# Designing a minibinder against ribosomal protein uL24

An arginine on a β-strand, able both to pair with acids and to pack against nonpolar groups, is the landmark of this site on large ribosomal subunit protein uL24 from Neisseria meningitidis serogroup C / serotype 2a. The binder is a 91-residue miniprotein that meets it with two helices. All structures and binding outcomes here are computed, not measured.

Target sequence: MNKIIKGDRVVVIAGKDKGKQGQVVRVLGDKVVVEGVNVVKRHQKPNPMRGIEGGIITKEMPLDISNIAILNPETNKADRVGIKLIENEGKVKRVRFFKSNGSIIGA

Starting binder: QSLWDLLLNAFKYLEEQALIADMYEDRGADVSEIELLYVEEYDILKQANRALEAVEAGDPSAEAEFRRLMRELRRVSRESDRLLAEVKAAQ

Modelled complex:
Amino acid sequence: MNKIIKGDRVVVIAGKDKGKQGQVVRVLGDKVVVEGVNVVKRHQKPNPMRGIEGGIITKEMPLDISNIAILNPETNKADRVGIKLIENEGKVKRVRFFKSNGSIIGA
Amino acid sequence: QSLWDLLLNAFKYLEEQALIADMYEDRGADVSEIELLYVEEYDILKQANRALEAVEAGDPSAEAEFRRLMRELRRVSRESDRLLAEVKAAQ
Repeated sequence: MNKIIKGDRVVVIAGKDKGKQGQVVRVLGDKVVVEGVNVVKRHQKPNPMRGIEGGIITKEMPLDISNIAILNPETNKADRVGIKLIENEGKVKRVRFFKSNGSIIGA
Repeated sequence: QSLWDLLLNAFKYLEEQALIADMYEDRGADVSEIELLYVEEYDILKQANRALEAVEAGDPSAEAEFRRLMRELRRVSRESDRLLAEVKAAQ
């Protein structure tokens, strides 16, 4: 079970984007794509003949999962992911929880 | 069609394929090999973006580098597409 999954809100804890926050868009093994983080930018030239207005185009590149931490929504701070087993209707299920307060992630 | 349009379309295609792979992963499929190839494809696209920035800065060799990177992307993308098709067929 991955500690960081699509939809998680995270903060960058190392590298050029340290301090930036965003939602995980995609997980690719040990890399993640985070909205607004590790972007490449270009200015698209206007082309009125083709209906192109121009502007800034951004694309998020994957970054190493070790450079991010999950955000705890109650504290708005970086936290750690724990994994625990719970019993639900007689079956054992793995769930993720915020280590700082024990809240279940993705509830 | 500009070189920037080619790059943008390639980003969009990769993101669409990655979304499909995510869907199969949610259904329990093992897509780990495909994900490694997607990481490679993203890296190639990042390099291609930098090559086009160099074209705009006047580097005379940068367009050839961009086109080499796009050929390499096509090669890797054919393999990731093939593997995704195998995942689809197994469902």

The arginine is target R26. At the start, binder helix 1 runs from target R42 past I57 and K59 to R26, while helix 2 covers target L28, M61, P62 and V40. Each step alters the best design so far, and only improvements are carried forward.

## 1. D22M

Binder D22, on helix 1, forms a salt bridge with target R26. With methionine in its place, predicted binding moves downward, so D22 stays. The variant cannot be placed reliably on the target, plausibly because a neutral side chain gives up the charge pairing.

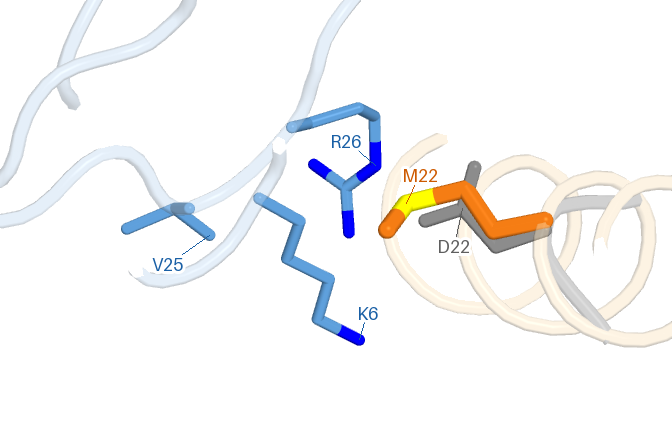
D22M overlaid on the earlier pose near target K6, V25 and R26, with the old side chain gray, the new one orange and target residues blue. Dashes in these pictures mark polar contacts in a single prediction; the text counts only contacts that most of the models share.

## 2. L8R

Binder L8, on helix 1, rests against target I57. If L8R goes ahead, the starting design is expected to remain the better binder, so leucine stays. The variant's pose is uncertain. Arginine probably suits the nonpolar contact poorly and brings positive charge toward an already basic surface.

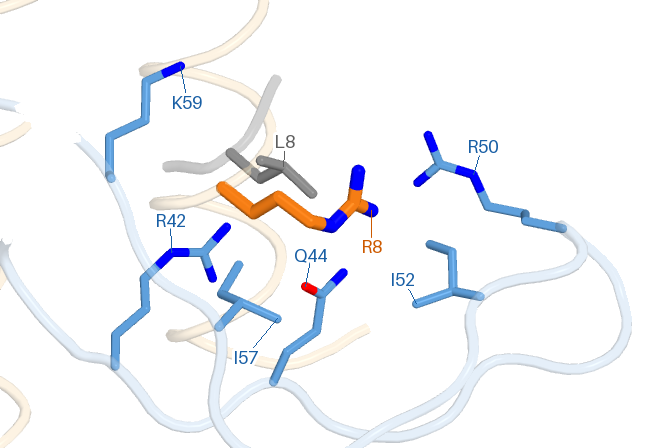
L8R with nearby target residues, including R42, Q44, I57 and K59.

## 3. E35F

Binder E35, on helix 2, lies against target L28 and hydrogen-bonds to the backbone of G29. The E35F substitution reduces predicted affinity and is dropped. No dependable pose emerges. A ring could still cover leucine, but it cannot hydrogen-bond to the target backbone, which may account for the loss.

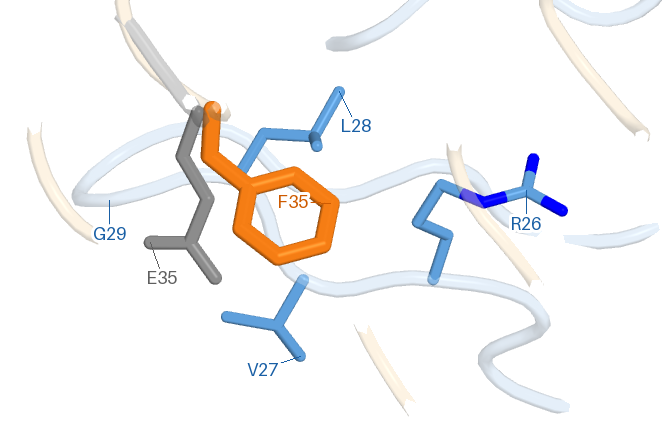
E35F overlaid on the earlier pose beside target R26, V27, L28 and G29.

## 4. K12D

Binder K12, on helix 1, only grazes target K59. Following K12D, the modelled complex shows improved binding, and this becomes the best design so far. D12 forms a salt bridge with K59, joining binder E15. The likely gain comes from turning a repulsion between lysines into an attraction.

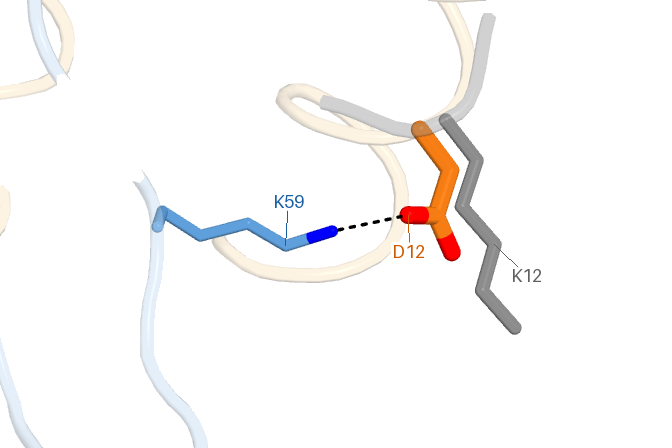
K12D beside target K59.

## 5. Y42F

Binder Y42, on helix 2, sits against target L28, M61 and P62 and hydrogen-bonds to R26. Swapped into the best design so far, Y42F severely impairs predicted binding and is not kept. The model finds no convincing placement. Phenylalanine lacks only the hydroxyl, which suggests that this polar tip matters, perhaps through its bond to R26.

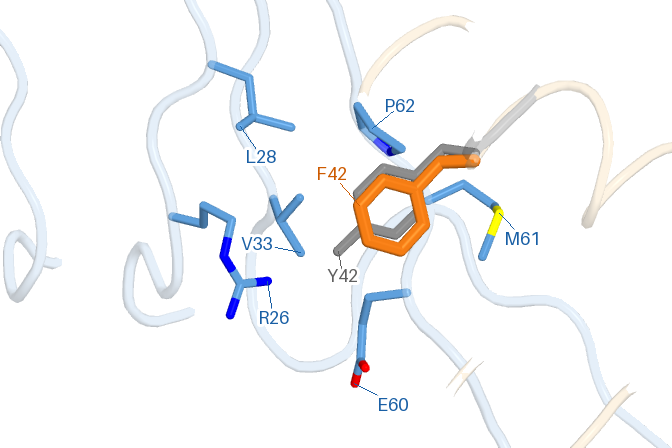
Y42F overlaid on the earlier pose among target R26, L28, M61 and P62.

## 6. D22Y

Tyrosine replaces binder D22, the helix 1 acid paired with target R26. Predicted binding moves sharply downward, and aspartate stays. The variant has no trustworthy pose. Tyrosine can hydrogen-bond or stack with arginine, but together with D22M this result points to a need for negative charge, small size or both.

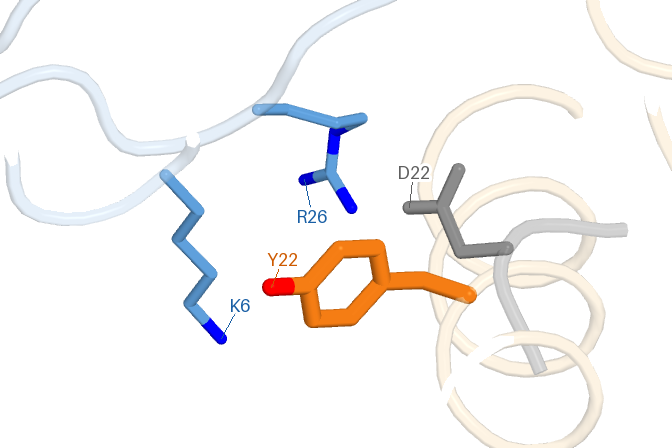
D22Y near target K6 and R26.

## 7. N49M

Binder N49, on helix 2, leans on target V40. If N49M goes ahead, the best design so far is predicted to remain much the better binder, so asparagine stays. Methionine might seem a natural partner for valine, and without a reliable pose the contacts do not explain the loss.

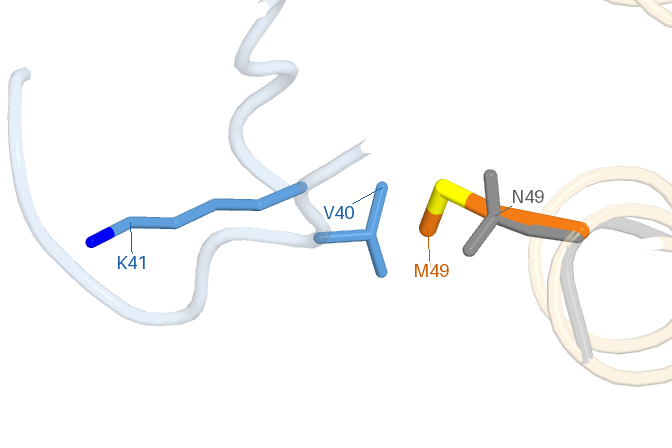
N49M overlaid on the earlier pose next to target V40 and K41.

## 8. Y42W

Tryptophan replaces binder Y42, which touches target L28, M61 and P62 and bonds to R26. The substitution greatly reduces predicted affinity and is discarded. How the variant would sit is unclear. The larger ring may fit the patch poorly, and its NH is unlikely to land where the tyrosine hydroxyl does.

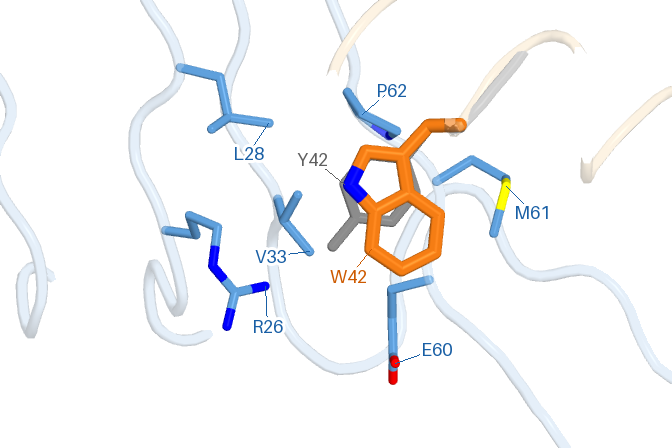
Y42W overlaid on the earlier pose among target R26, L28, M61 and P62.

## 9. V39Q

Binder V39, on helix 2, nestles against target L28 and K31. Following V39Q, computed binding is badly impaired, so valine stays. The complex is not modelled with confidence. A longer, polar side chain is probably a poor replacement for compact hydrophobic packing beside L28.

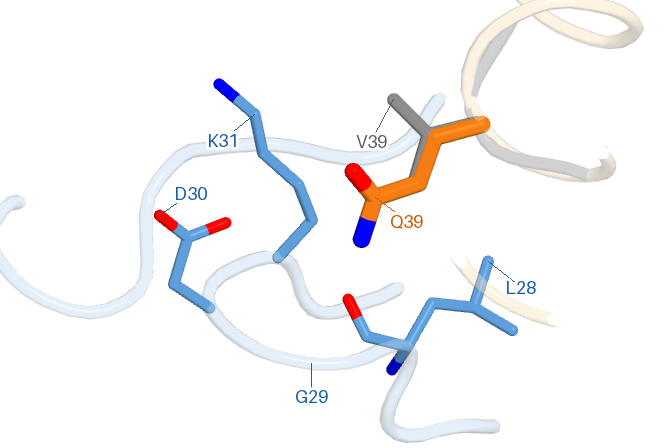
V39Q overlaid on the earlier pose near target L28, G29, D30 and K31.

## 10. L19D

Binder L19, on helix 1, makes only glancing contact with target R26. Swapped into the best design so far, L19D strongly boosts predicted binding and is carried forward with K12D. D19 forms a salt bridge with R26, about a helical turn from binder D22. As at position 12, an acid appears to make a marginal contact with a basic residue productive.

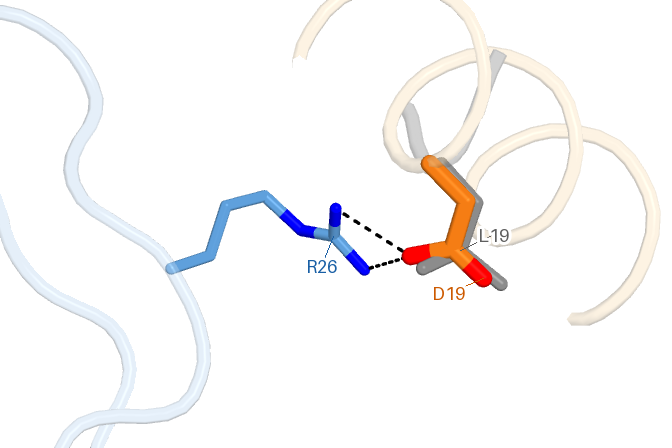
L19D beside target R26.

## 11. Y38V + K46G

On helix 2, binder Y38 contacts target L28, and binder K46 lies along target M61. With Y38V + K46G, predicted binding moves in no clear direction, and neither is kept. V38 still reaches L28, while G46 hardly meets M61. Neither large side chain seems essential, though offsetting effects cannot be excluded.

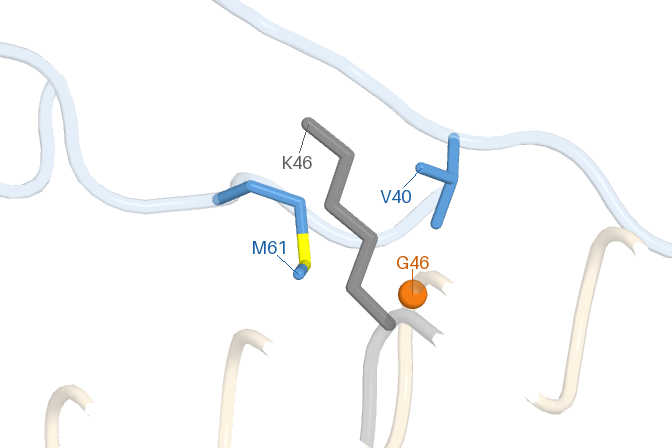
K46G near target V40 and M61.

## 12. L8F + Y42V

In the current model, binder L8 just brushes target K59, and binder Y42 covers target L28, M61 and P62. If L8F + Y42V goes ahead, the best design so far is expected to bind far better than the variant, so both are dropped. No reliable pose results. Losing the tyrosine is a plausible cause given steps 5 and 8, but the two effects are not separated here.

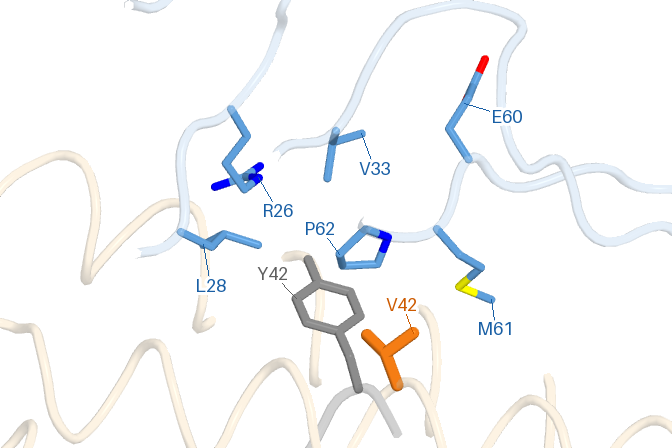
Y42V among target R26, L28, M61 and P62.

## 13. E15W

Binder E15, on helix 1, forms a salt bridge with target K59. The E15W substitution greatly reduces predicted affinity, and glutamate stays. The binding arrangement becomes uncertain. Tryptophan removes a charge partner for K59 and adds bulk mid-interface, and either could be responsible.

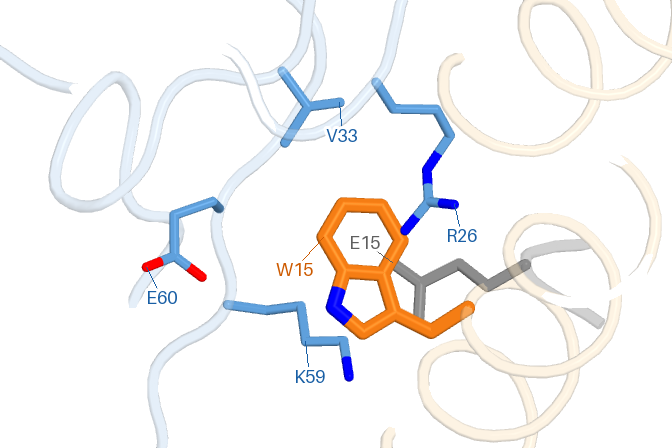
E15W near target R26, V33, K59 and E60.

## 14. W4D + E35K

Binder W4, early in helix 1, lies against target R42, while binder E35 touches target L28 and bonds to the G29 backbone. Following W4D + E35K, the modelled complex shows improved binding, and both join the best design so far.

D4 forms a salt bridge with R42. K35 keeps the L28 contact and hydrogen-bonds to the backbone of target V27. Elsewhere, binder L7 now meets target R42, binder L8 meets target Q44, and binder N49 hydrogen-bonds to R42. The charge pair, the new backbone bond and these added contacts may all help, so neither substitution can take the credit alone.

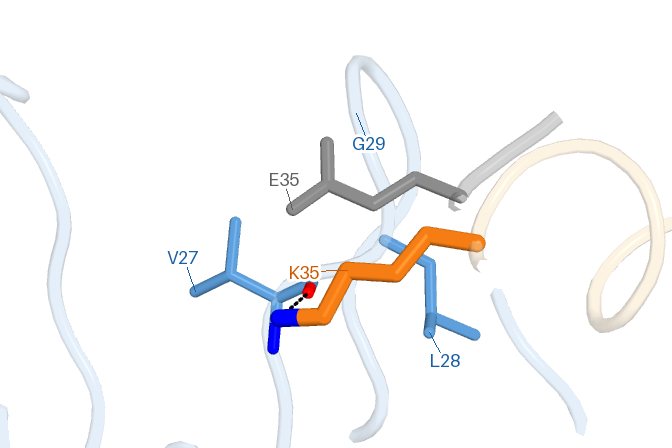
E35K beside target V27, L28 and G29.

## 15. K46G

Binder K46, which lies along target M61, now changes alone. Swapped into the best design so far, K46G does not appreciably alter predicted binding and is not kept. G46 scarcely reaches M61, and binder L8 gains contact with target K59. In line with step 11, the lysine's packing seems to contribute little.

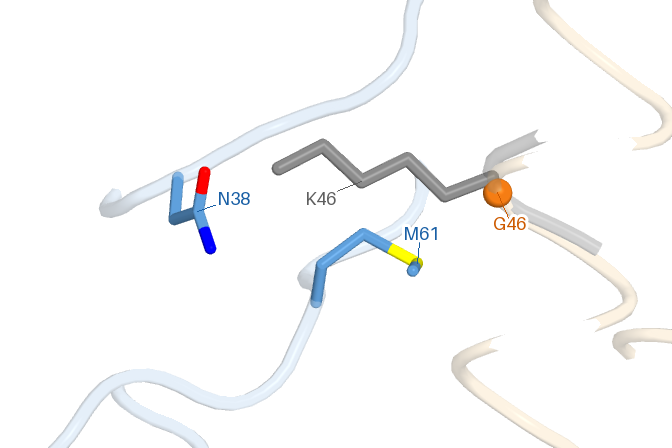
K46G near target N38 and M61.

## 16. L36A

Binder L36, on helix 2, has no consistent contact with the target. With L36A, predicted binding holds about level, and leucine stays. Alanine does not engage the target either, which is the probable reason that trimming this side chain matters so little.

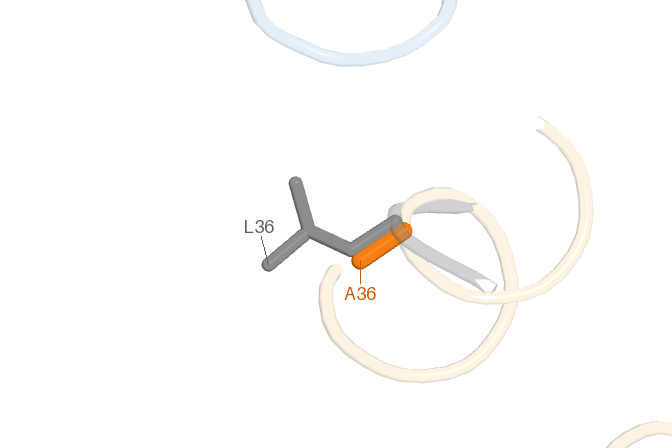
L36A, with no target residue close enough to be drawn.

## 17. D4Q

Binder D4 forms a salt bridge with target R42. If D4Q goes ahead, it is expected to roughly match the best design so far as a binder, so aspartate stays. Q4 hydrogen-bonds to R42 and to the backbone of target H43, while binder L7 loses its R42 contact. Neutral hydrogen bonds can apparently stand in for the charge pair here.

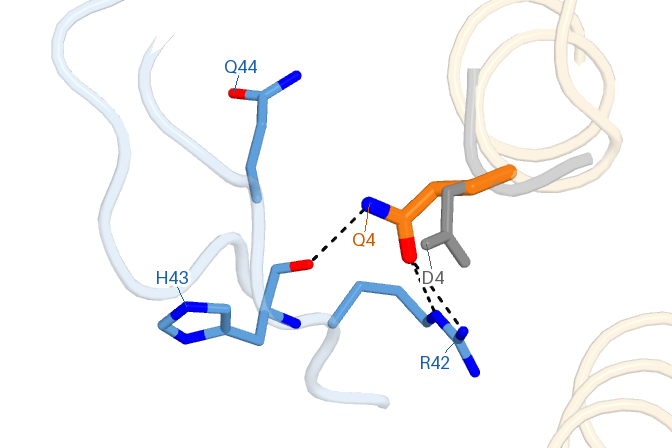
D4Q beside target R42, H43 and Q44.

## 18. D4E

Glutamate lengthens binder D4, the acid paired with target R42, by one carbon. The substitution is about neutral for predicted affinity and is not adopted. E4 keeps the salt bridge, and binder L7 again loses contact with R42. The flexible arginine can presumably accommodate either length.

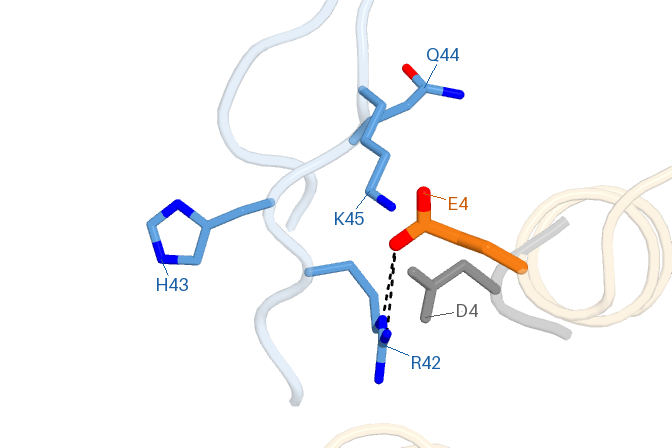
D4E beside target R42, H43, Q44 and K45.

## 19. A18D

Binder A18, on helix 1, sits against target R26. Following A18D, computed binding is essentially unchanged, and alanine stays. D18 forms a salt bridge with R26 and binder E15 gains packing there, but binder D22 trades its bridge with R26 for one with target K6. Another acid seems mainly to redistribute partners around an arginine that is already well served.

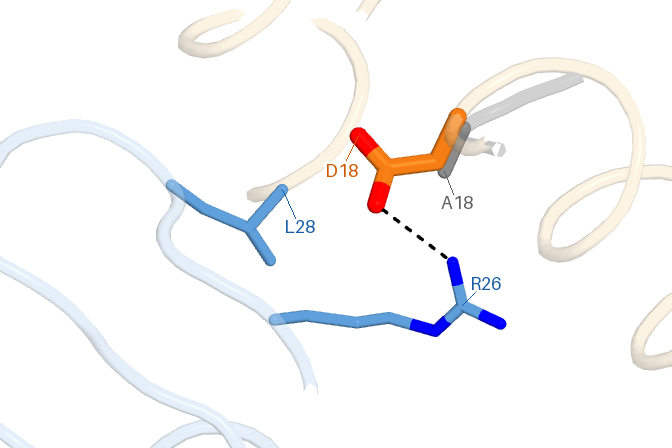
A18D near target R26 and L28.

## The best design overall

The design from step 14 ranks highest. It carries W4D + K12D + L19D + E35K, has a confidently modelled interface, and is predicted to bind far better than the start.

Final binder: QSLDDLLLNAFDYLEEQADIADMYEDRGADVSEIKLLYVEEYDILKQANRALEAVEAGDPSAEAEFRRLMRELRRVSRESDRLLAEVKAAQ

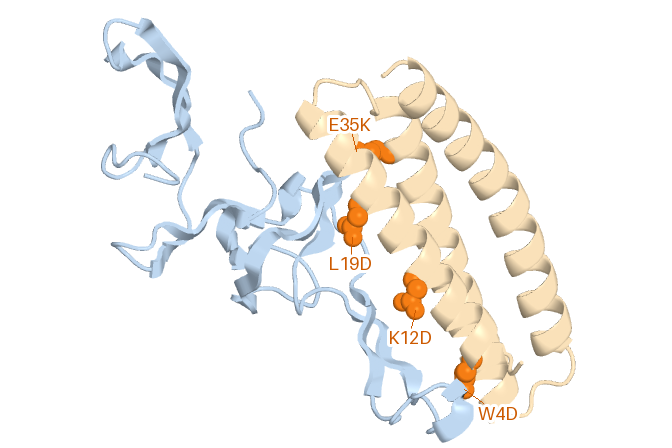
The final complex, with the target pale blue, the binder pale orange and the side chains that differ from the start as orange spheres.

## What this target wants from a binder

The predictions favor an acidic helix 1 facing the target's basic side chains: binder D12 and E15 for target K59, and binder D19 and D22 for target R26. At binder position 4, aspartate, glutamate and glutamine serve about equally against target R42, which in the final model also meets binder L7, L8, N49, L52 and E56. Binder F11 supplies packing against target K59 and M61, though it is never varied.

On helix 2, the predictions favor tyrosine at 42 over target L28, M61 and P62, a compact valine at 39 and asparagine at 49. Position 35 appears to suit a long side chain with a polar tip that reaches the target backbone. Binder positions 36, 38 and 46 tolerate the smaller residues tried, with 38 tested only in a pair.

The predictions argue against replacing binder E15 or D22 with large neutral residues, placing positive charge at 8 or 12, putting phenylalanine at 35, or exchanging Y42 even for another aromatic. Added acids are most clearly favored where the old residue only grazes a basic target side chain, while a further acid beside an already paired R26 brings no predicted gain.